Scientist: The surface this antibody Fv covers on Ybl66, from Escherichia coli, is mostly beta strand, with hydrophobic side chains and accessible backbone groups.

The target sequence is: MSTGLRFTLEVDGLPPDAFAVVSFHLNQSLSSLFSLDLSLVSQQFLSLEFAQVLDKMAYLTIWQGDEVQRRVKGVVTWFELGRTTKTRCCTA

The starting antibody is: VH: EVQLVQSGAEVKKPGSSVKVSCKASGGIFINYAISWVRQAPGQGLEWMGVILIIFNVQNYAQKFQGRVTITADESTSTAYMELSSLRSEDTAVYYCARDSYDSGSGTSLAYWGQGTLVTVSS VL: NFMLTQPHSVSESPGKTVTISCTRSSGSIGHTGVQWYQQRPGSAPTTVIYDDDKRASGVPDRFSGSIDSSSNSASLTISGLKTEDEADYYCQSYEENTLYVVFGGGTKLTVL

A model of the two together, with the target as the first chain:
Amino acid sequence: MSTGLRFTLEVDGLPPDAFAVVSFHLNQSLSSLFSLDLSLVSQQFLSLEFAQVLDKMAYLTIWQGDEVQRRVKGVVTWFELGRTTKTRCCTA
Amino acid sequence: EVQLVQSGAEVKKPGSSVKVSCKASGGIFINYAISWVRQAPGQGLEWMGVILIIFNVQNYAQKFQGRVTITADESTSTAYMELSSLRSEDTAVYYCARDSYDSGSGTSLAYWGQGTLVTVSS
Amino acid sequence: NFMLTQPHSVSESPGKTVTISCTRSSGSIGHTGVQWYQQRPGSAPTTVIYDDDKRASGVPDRFSGSIDSSSNSASLTISGLKTEDEADYYCQSYEENTLYVVFGGGTKLTVL
């Protein structure tokens, strides 16, 4: 049983387990706008097209057990496929 | 330039607590993940946990859950690690470490403090 | 959680090449990044490799990192060995989703 945190990223229109979180970086700006850069691994056999991800709402959730500790949401503004999947989400 | 400066060596009795500080400079403190890693004499590196400062959430290694508390003070750009119920096997050098610019999640430990020796003896 | 297993020690002569292995016990090593740290006696660790194969600033190109998915392992390779490379080397990785950090047991490199 893990007593630590669990990090999830969900994107509207994709299965809730489409991605595993590898790392992230949250940047907060002077205007209270922020961006969230993530490195992800997609689930096996999931074929992704840019249109399935760009402009969708995405949710980074930090869990302790079943309890949400934090949630950050934003719109996917950038998406890159490679050895790992990279994305950027921004709030308006 | 990035620097992590830790508080000085401490000698503690079994059953007491220690609180080690780690003052960060260079960059934007709230965006950092600050990890704590210890090393007993002649032994390897052992991850204790991390604070994700922007979220004020902590991820602790199971071995230390219940005894360790990691905190941060934005006004002084200082992270703290407190270890309670000290035992002789807690004698170690305690390091703080910061993630790289490419990651704020504590998964890469790019910059390290100088270390703080904590000695637990009766 | 998983373990990272390294050889306890390796040795090689100046000018030669050494490879230090780091094997992950469960879960894929290729899903998350692997870091390598160098620690000289009495000093804090310093990063030599991050994200599997990227050298940290100031690290000579004779240091390289690689991943072998078939053996579920990472390797640090040091070519053109110098006596200054004598140190302890630790691999480090983490678990996806939980971001729980794991260090290898460390490898003492002796340059004869």

How do they fit together?

Colleague: The structures and binding effects are all computational estimates, which experiments would have to confirm. H: and L: mark the antibody's heavy and light chains, and target residues have no prefix. Numbering is sequential along each chain, not by an antibody scheme.

In CDR-H2, H:Phe55 nestles among Phe24, Leu26, Ile62, Arg70 and Val72, while H:Leu52 meets Phe7. CDR-H3 hydrogen-bonds to the backbone of Phe24, and CDR-L3 to that of Phe7 and Val21. Each step is compared with the template, meaning the best design so far.

Scientist: What comes of changing L:threonine 98 to glutamate and L:leucine 99 to isoleucine?

Colleague: Predicted binding is greatly reduced. In the template, L:Thr98 grazes Leu5, Arg6 and Phe7, and L:Leu99 rests against Phe7 and Phe24. The variant cannot be placed reliably on the target, so its contacts are unknown, and neither CDR-L3 substitution can be singled out.

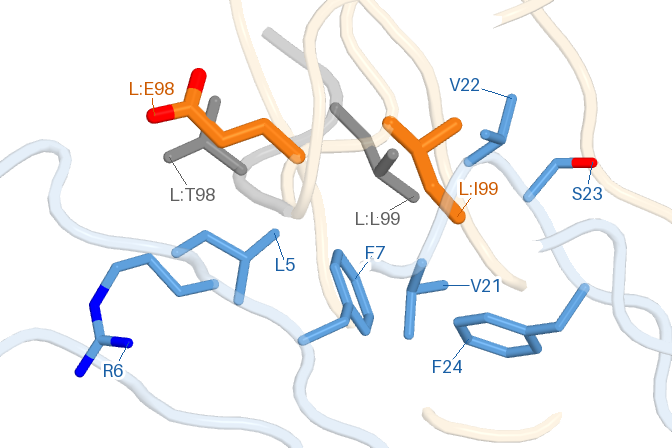
L:threonine 98 to glutamate and L:leucine 99 to isoleucine near Arg6, Phe7 and Phe24, with old side chains gray, new ones orange and target residues blue. In every panel, a dashed line is a polar contact in that particular model; a bond that most other predictions lack is treated as absent in the text.

Scientist: How about L:histidine 31 to tryptophan with L:threonine 98 to methionine?

Colleague: The calculation strongly disfavors the pair. L:His31, in CDR-L1, normally lies against Val41. Both replacements are larger, so crowding is possible, but there is no dependable model of the complex to confirm it.

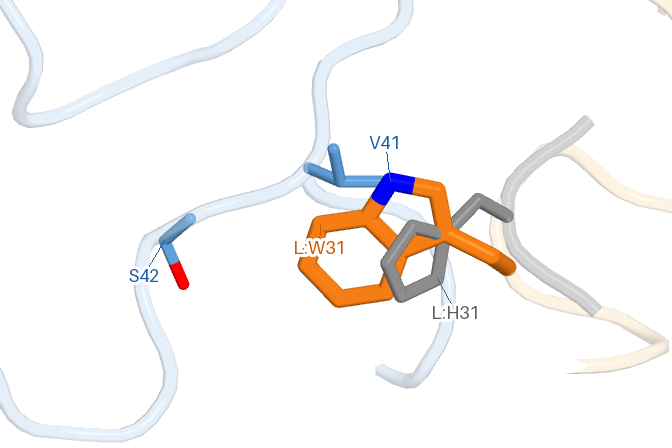
L:histidine 31 to tryptophan, beside Val41 and Ser42.

Scientist: And H:serine 103 to asparagine with L:threonine 98 to phenylalanine?

Colleague: This step is predicted to weaken binding greatly. H:Ser103, in CDR-H3, only brushes Ser23, Phe24 and His25, and the variant's placement is uncertain. The recurring substitution of L:Thr98 suggests that its small side chain matters, though it has not been changed alone.

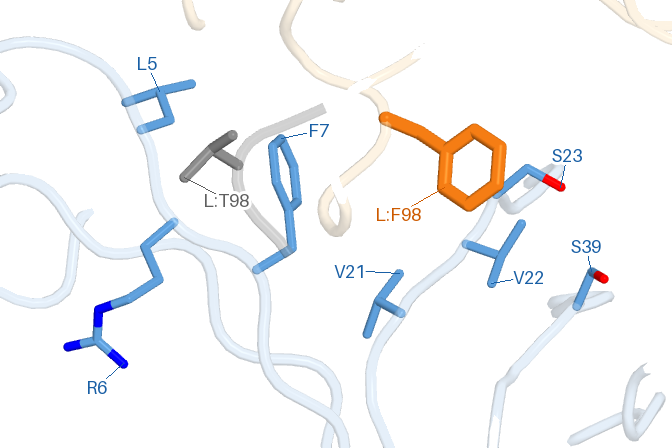
L:threonine 98 to phenylalanine near Leu5, Arg6 and Phe7, with the variant laid onto the template's pose.

Scientist: What about H:serine 105 to arginine and L:glutamate 96 to threonine?

Colleague: The modelled interaction gets stronger, and this becomes the template. H:Ser105 lies against Phe24 and hydrogen-bonds to its backbone, whereas the arginine merely grazes Lys86. L:Thr96 keeps the glutamate's contact with Ala20. The antibody also shifts: H:Asn31 reaches Asn27 and bonds to the Gln28 backbone, H:Leu52 gains Phe24, and L:Tyr94 loses its bond to the Val22 backbone. The benefit may come from this repositioning, with neither substitution's share known.

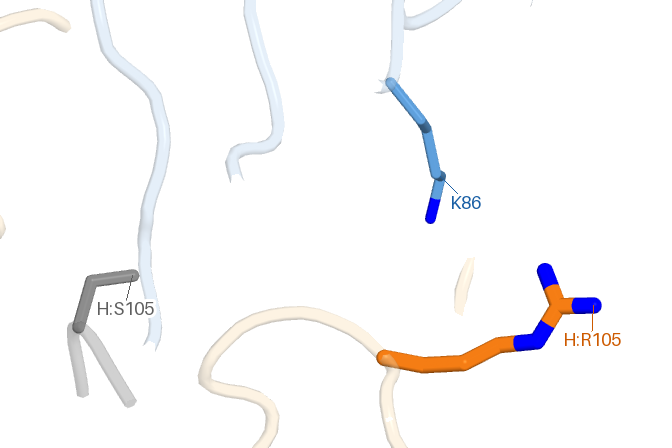
H:serine 105 to arginine near Lys86, with the old binder laid onto the new pose.

Scientist: From there, what do L:threonine 96 to valine and L:leucine 99 to isoleucine do?

Colleague: The modelled interface deteriorates sharply. Valine still meets Ala20, but isoleucine keeps Phe7 while losing Phe24, perhaps because branching nearer the backbone alters its reach. Elsewhere, H:Ile54 leaves Gln28, and the backbones of H:Phe55 and L:Gly30 lose their hydrogen bonds to Arg70 and Thr84, respectively. Even conservative substitutions can have distant effects.

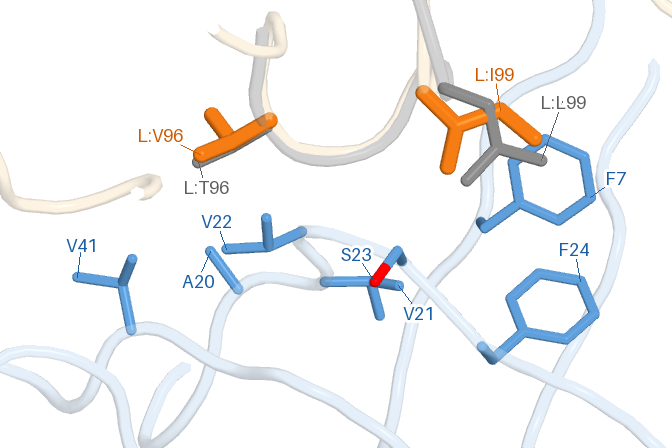
L:threonine 96 to valine and L:leucine 99 to isoleucine, with Ala20, Phe7 and Phe24.

Scientist: What happens with L:glycine 30 to glutamate and L:threonine 32 to methionine?

Colleague: Predicted binding is improved, and both CDR-L1 substitutions join the template. The glycine's backbone bond to Thr84 goes, and the glutamate finds no lasting partner. L:Met32 trades the threonine's contact with Val22 for Val41, a reasonable match for a flexible hydrophobic chain. L:His31 leaves Val41 and Thr84 to bond with the Arg83 backbone, and L:Asp53 gains a salt bridge to Arg83. These gains apparently outweigh L:Ile67 losing Arg83 and the positive L:Lys54 approaching it.

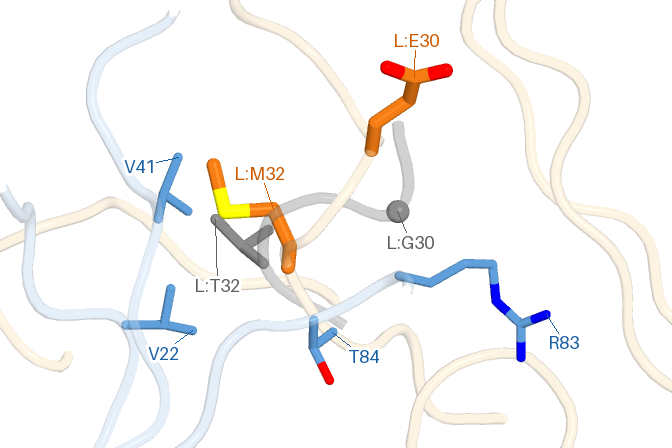
L:glycine 30 to glutamate and L:threonine 32 to methionine, with Val22, Val41, Arg83 and Thr84.

Scientist: How does H:isoleucine 30 to alanine fare alongside L:tyrosine 94 to leucine?

Colleague: The modelled interaction gets weaker. In CDR-H1, alanine gives up a glancing contact with Gln28. In CDR-L3, leucine touches Val22 as the tyrosine does, so the contacts do little to explain the decline.

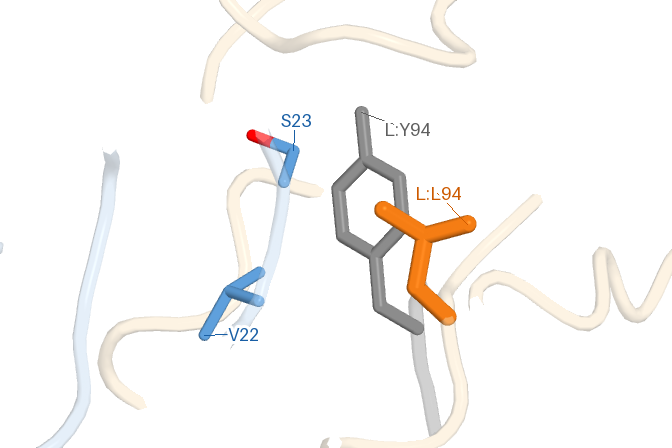
L:tyrosine 94 to leucine, beside Val22 and Ser23.

Scientist: And H:leucine 52 to phenylalanine with L:aspartate 52 to glutamate?

Colleague: Predicted binding is reduced. The phenylalanine has the leucine's partners, Phe7 and Phe24. In CDR-L2, glutamate touches Arg83 without the aspartate's salt bridge, which suggests that length matters as well as charge. L:Met32 loses Val41 and L:Asn97 loses Ala20, and new contacts from H:Gln65 and L:Leu99 evidently fail to compensate.

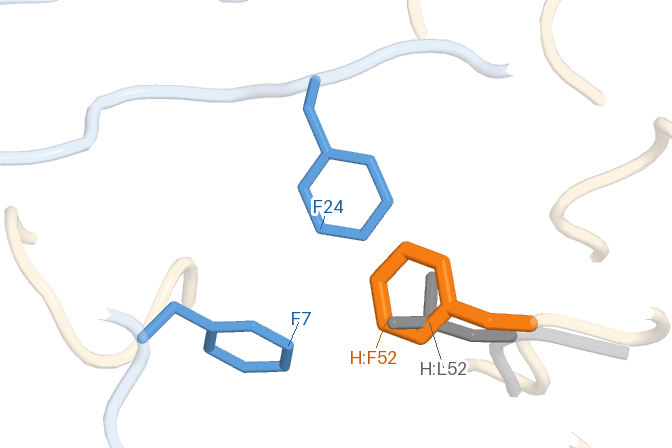
H:leucine 52 to phenylalanine, beside Phe7 and Phe24.

Scientist: What if the step is H:leucine 52 to methionine and L:histidine 31 to serine?

Colleague: It is heavily disfavored by the calculation. Methionine retains Phe7 and Phe24, but serine sits against Val41, giving up the histidine's packing and hydrogen bond at Arg83. That loss may be the cost, even though L:Lys54 no longer holds a like charge near Arg83.

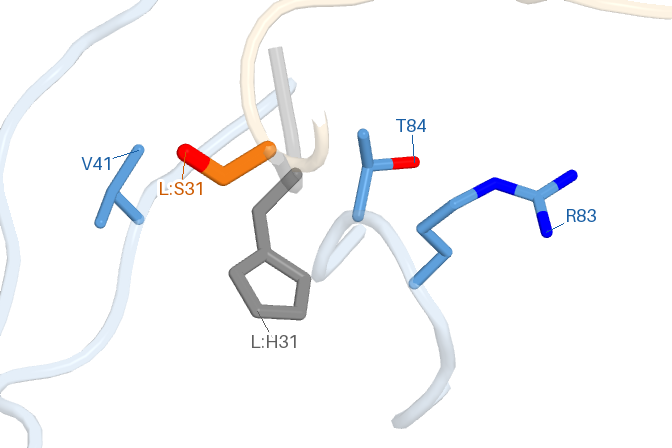
L:histidine 31 to serine, with Val41, Arg83 and Thr84.

Scientist: How about H:asparagine 31 to tyrosine and L:tyrosine 94 to isoleucine?

Colleague: The modelled interaction gets much weaker. H:Tyr31 spreads over Leu26, Asn27, Gln28 and Phe34 and bonds to the Leu33 backbone, but the asparagine's hydrogen bonds to Asn27 and Gln28 disappear. L:Ile94 scarcely reaches Val22, and L:His31 loses its Arg83 bond. Wider coverage in one place seems not to repay these specific losses.

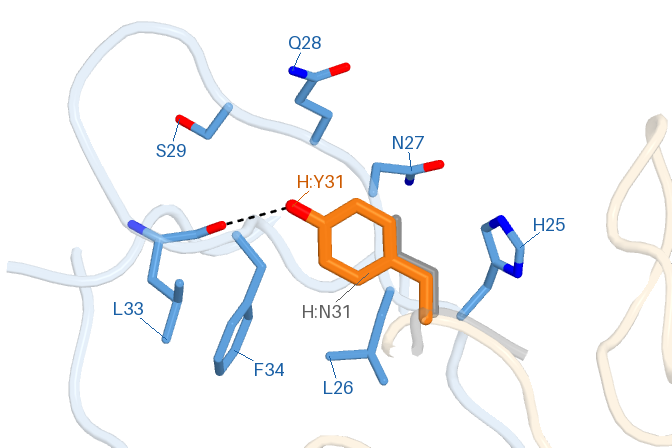
H:asparagine 31 to tyrosine, among Leu26, Asn27, Gln28, Leu33 and Phe34.

Scientist: What follows from L:tyrosine 94 to methionine and L:tyrosine 100 to histidine?

Colleague: Predicted binding is sharply reduced. Methionine lets go of Val22, while position 100 has no persistent target contact with either side chain. L:Leu99 picks up Val21 and Val22, but H:Val57 leaves Leu5, and H:Asn59 and L:His31 lose their bonds to the target backbone. One or both tyrosines may help support the loops.

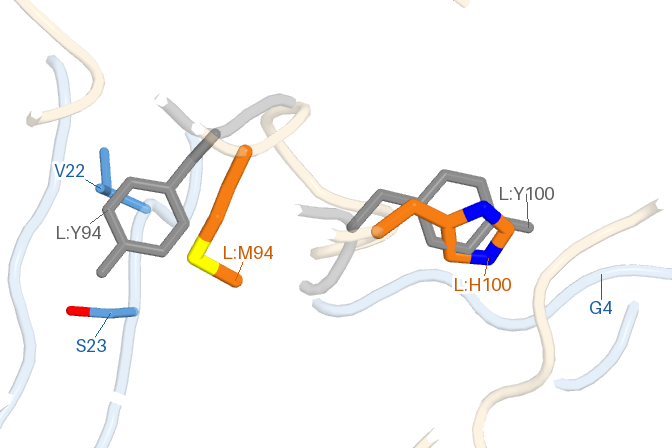
L:tyrosine 94 to methionine and L:tyrosine 100 to histidine, with Gly4, Val22 and Ser23.

Scientist: And L:aspartate 53 to leucine with L:tyrosine 94 to asparagine?

Colleague: The modelled interface deteriorates badly. Uncharged leucine cannot keep the salt bridge to Arg83, and the smaller, polar asparagine loses Val22. The L:Asp51 salt bridge to Lys86 and the L:His31 bond to Arg83 also go, so both charge pairing and packing may contribute.

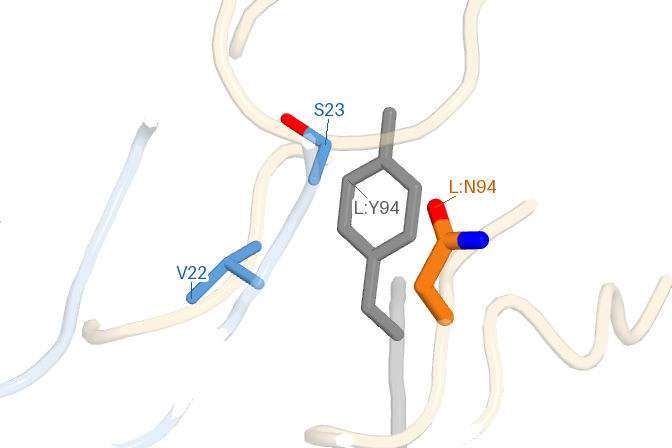
L:tyrosine 94 to asparagine, beside Val22 and Ser23.

Scientist: What about H:glycine 106 to methionine and L:asparagine 97 to phenylalanine?

Colleague: They are predicted to weaken binding severely. In the template, the H:Gly106 backbone bonds to Ser23, and L:Asn97 pairs backbone to backbone with Phe7 and Val21 while touching Ala20. Such close approaches may leave little room for bulk, although the variant yields no trustworthy arrangement to inspect.

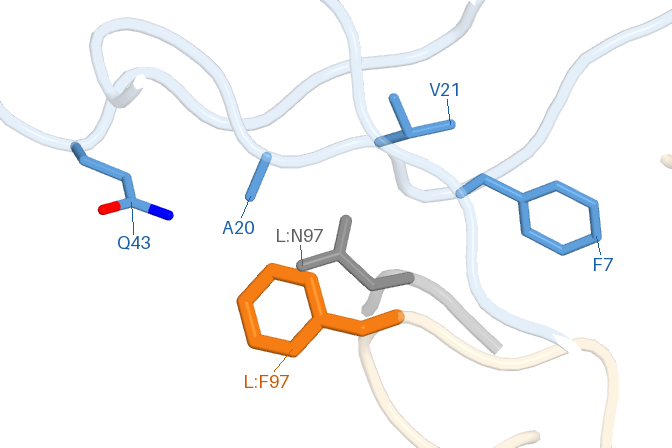
L:asparagine 97 to phenylalanine, near Phe7, Ala20 and Val21.

Scientist: How do H:arginine 105 to glycine and L:methionine 32 to threonine compare?

Colleague: Predicted binding is far below the template's. Glycine only skims Phe24, and the restored threonine brushes Val22 instead of covering Val41. The antibody shifts, breaking the links from H:Asp99 to His25, L:His31 to Arg83 and L:Asp51 to Lys86. Arginine, despite its like charge near Lys86, may help maintain the template's orientation, but the methionine could equally be responsible.

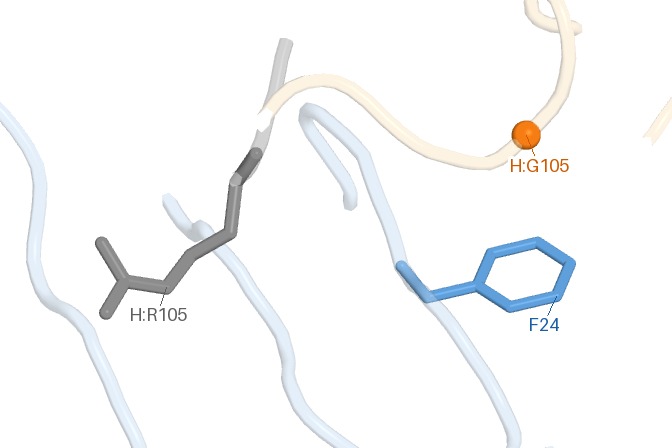
H:arginine 105 to glycine near Phe24, with the old binder laid onto the new pose.

Scientist: And H:glycine 106 to asparagine with L:asparagine 97 to tyrosine?

Colleague: The calculation strongly disfavors this step. No binding position is reliable, so the fate of the bonds to Ser23, Phe7 and Val21 is unknown. These more polar replacements share added bulk with the earlier hydrophobic pair, pointing to size or backbone geometry at one or both sites.

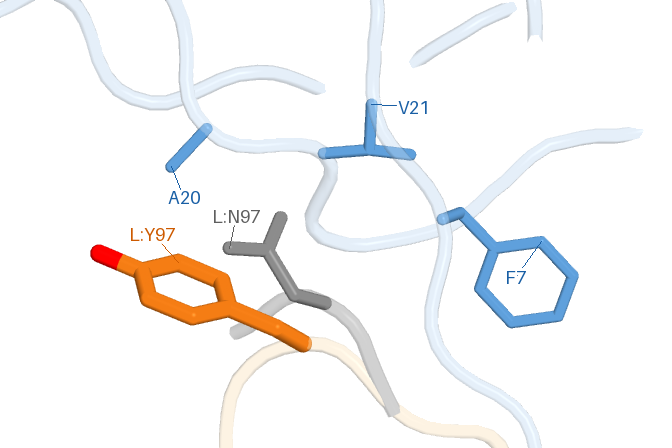
L:asparagine 97 to tyrosine, near Phe7, Ala20 and Val21.

Scientist: What do H:isoleucine 30 to leucine and H:asparagine 59 to phenylalanine give?

Colleague: A much weaker modelled interaction. Leucine loses the faint Gln28 contact. In CDR-H2, phenylalanine lies against Leu5 and Phe7, but its ring cannot reproduce the asparagine's hydrogen bond to the Leu5 backbone. That bond may be worth more than the added packing, which includes H:Tyr101 meeting Asp37.

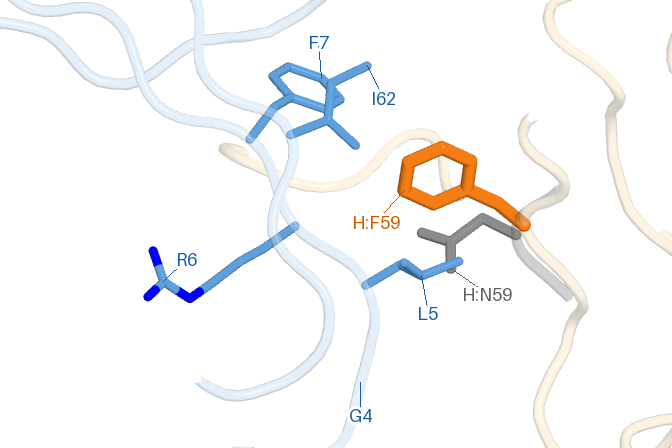
H:asparagine 59 to phenylalanine, with Leu5, Phe7 and Ile62.

Scientist: How about H:asparagine 59 to leucine and L:threonine 98 to tyrosine?

Colleague: Predicted binding is greatly reduced. Leucine lacks the amide that bonds to Leu5, and tyrosine adds a large ring where threonine lightly touches Leu5 and Phe7. Either could hurt, but the complex is too uncertain to tell.

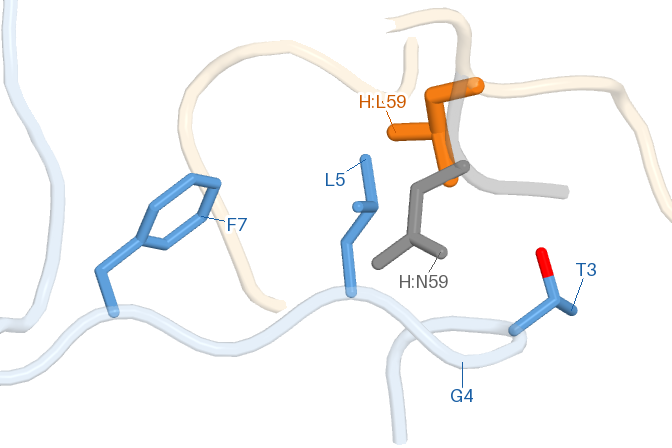
H:asparagine 59 to leucine, near Gly4, Leu5 and Phe7.

Scientist: And L:methionine 32 to tryptophan with L:leucine 99 to tryptophan?

Colleague: The modelled interface deteriorates markedly. L:Trp32 keeps Val41 and adds Ala20 and Val22, while L:Trp99 keeps Phe7 and Phe24 and adds Ser23. However, H:Asn59 and L:His31 lose their bonds to the target backbone, and L:Thr96 loses Ala20. The large rings may gain their contacts by displacing other parts of the antibody.

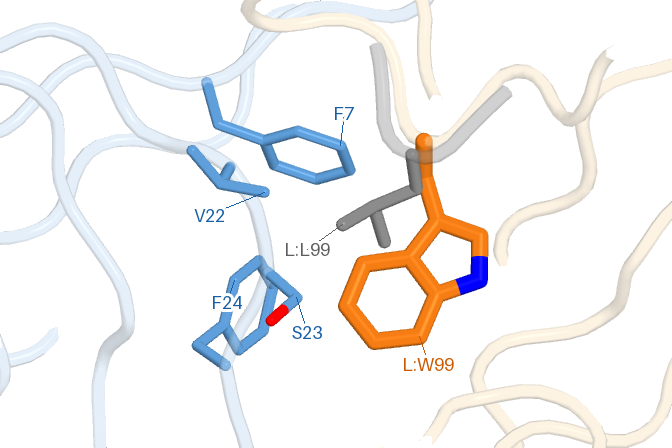
L:leucine 99 to tryptophan, with Phe7, Val22, Ser23 and Phe24.

Scientist: Which design comes out best overall?

Colleague: The template from the sixth step: VH: EVQLVQSGAEVKKPGSSVKVSCKASGGIFINYAISWVRQAPGQGLEWMGVILIIFNVQNYAQKFQGRVTITADESTSTAYMELSSLRSEDTAVYYCARDSYDSGRGTSLAYWGQGTLVTVSS VL: NFMLTQPHSVSESPGKTVTISCTRSSGSIEHMGVQWYQQRPGSAPTTVIYDDDKRASGVPDRFSGSIDSSSNSASLTISGLKTEDEADYYCQSYETNTLYVVFGGGTKLTVL

It carries H:serine 105 to arginine, L:glutamate 96 to threonine, L:glycine 30 to glutamate and L:threonine 32 to methionine. Predicted binding is greatly improved over the start, with moderate confidence in the modelled interface.

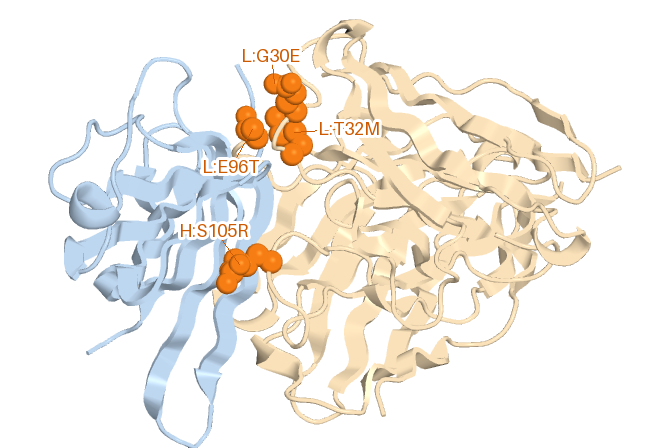
The whole final complex, with the target pale blue, the binder pale orange and side chains that differ from the start as orange spheres.

Scientist: So what does this target want from a binder?

Colleague: The predictions favor well-fitted hydrophobic side chains over the strands: H:Leu52 and L:Leu99 against Phe7 and Phe24, H:Phe55 among Leu26, Ile62 and Val72, the aromatic L:Tyr94 on Val22, and the flexible L:Met32 on Val41. They also favor compact hydrogen-bonding residues at H:Asn31, H:Asn59 and L:Asn97, and the bare backbone of H:Gly106 beside Ser23. At the target's basic patch, they favor L:Asp51 facing Lys86, L:Asp52 and L:Asp53 facing Arg83, and L:His31 bonding to the Arg83 backbone.

Because the substitutions come in pairs, preferences at single positions remain inferences. With that limit, the calculations argue against enlarging L:Asn97, L:Thr98 or H:Gly106, replacing L:Tyr94 or L:Leu99, and trading hydrogen bonds or salt bridges for extra hydrophobic bulk.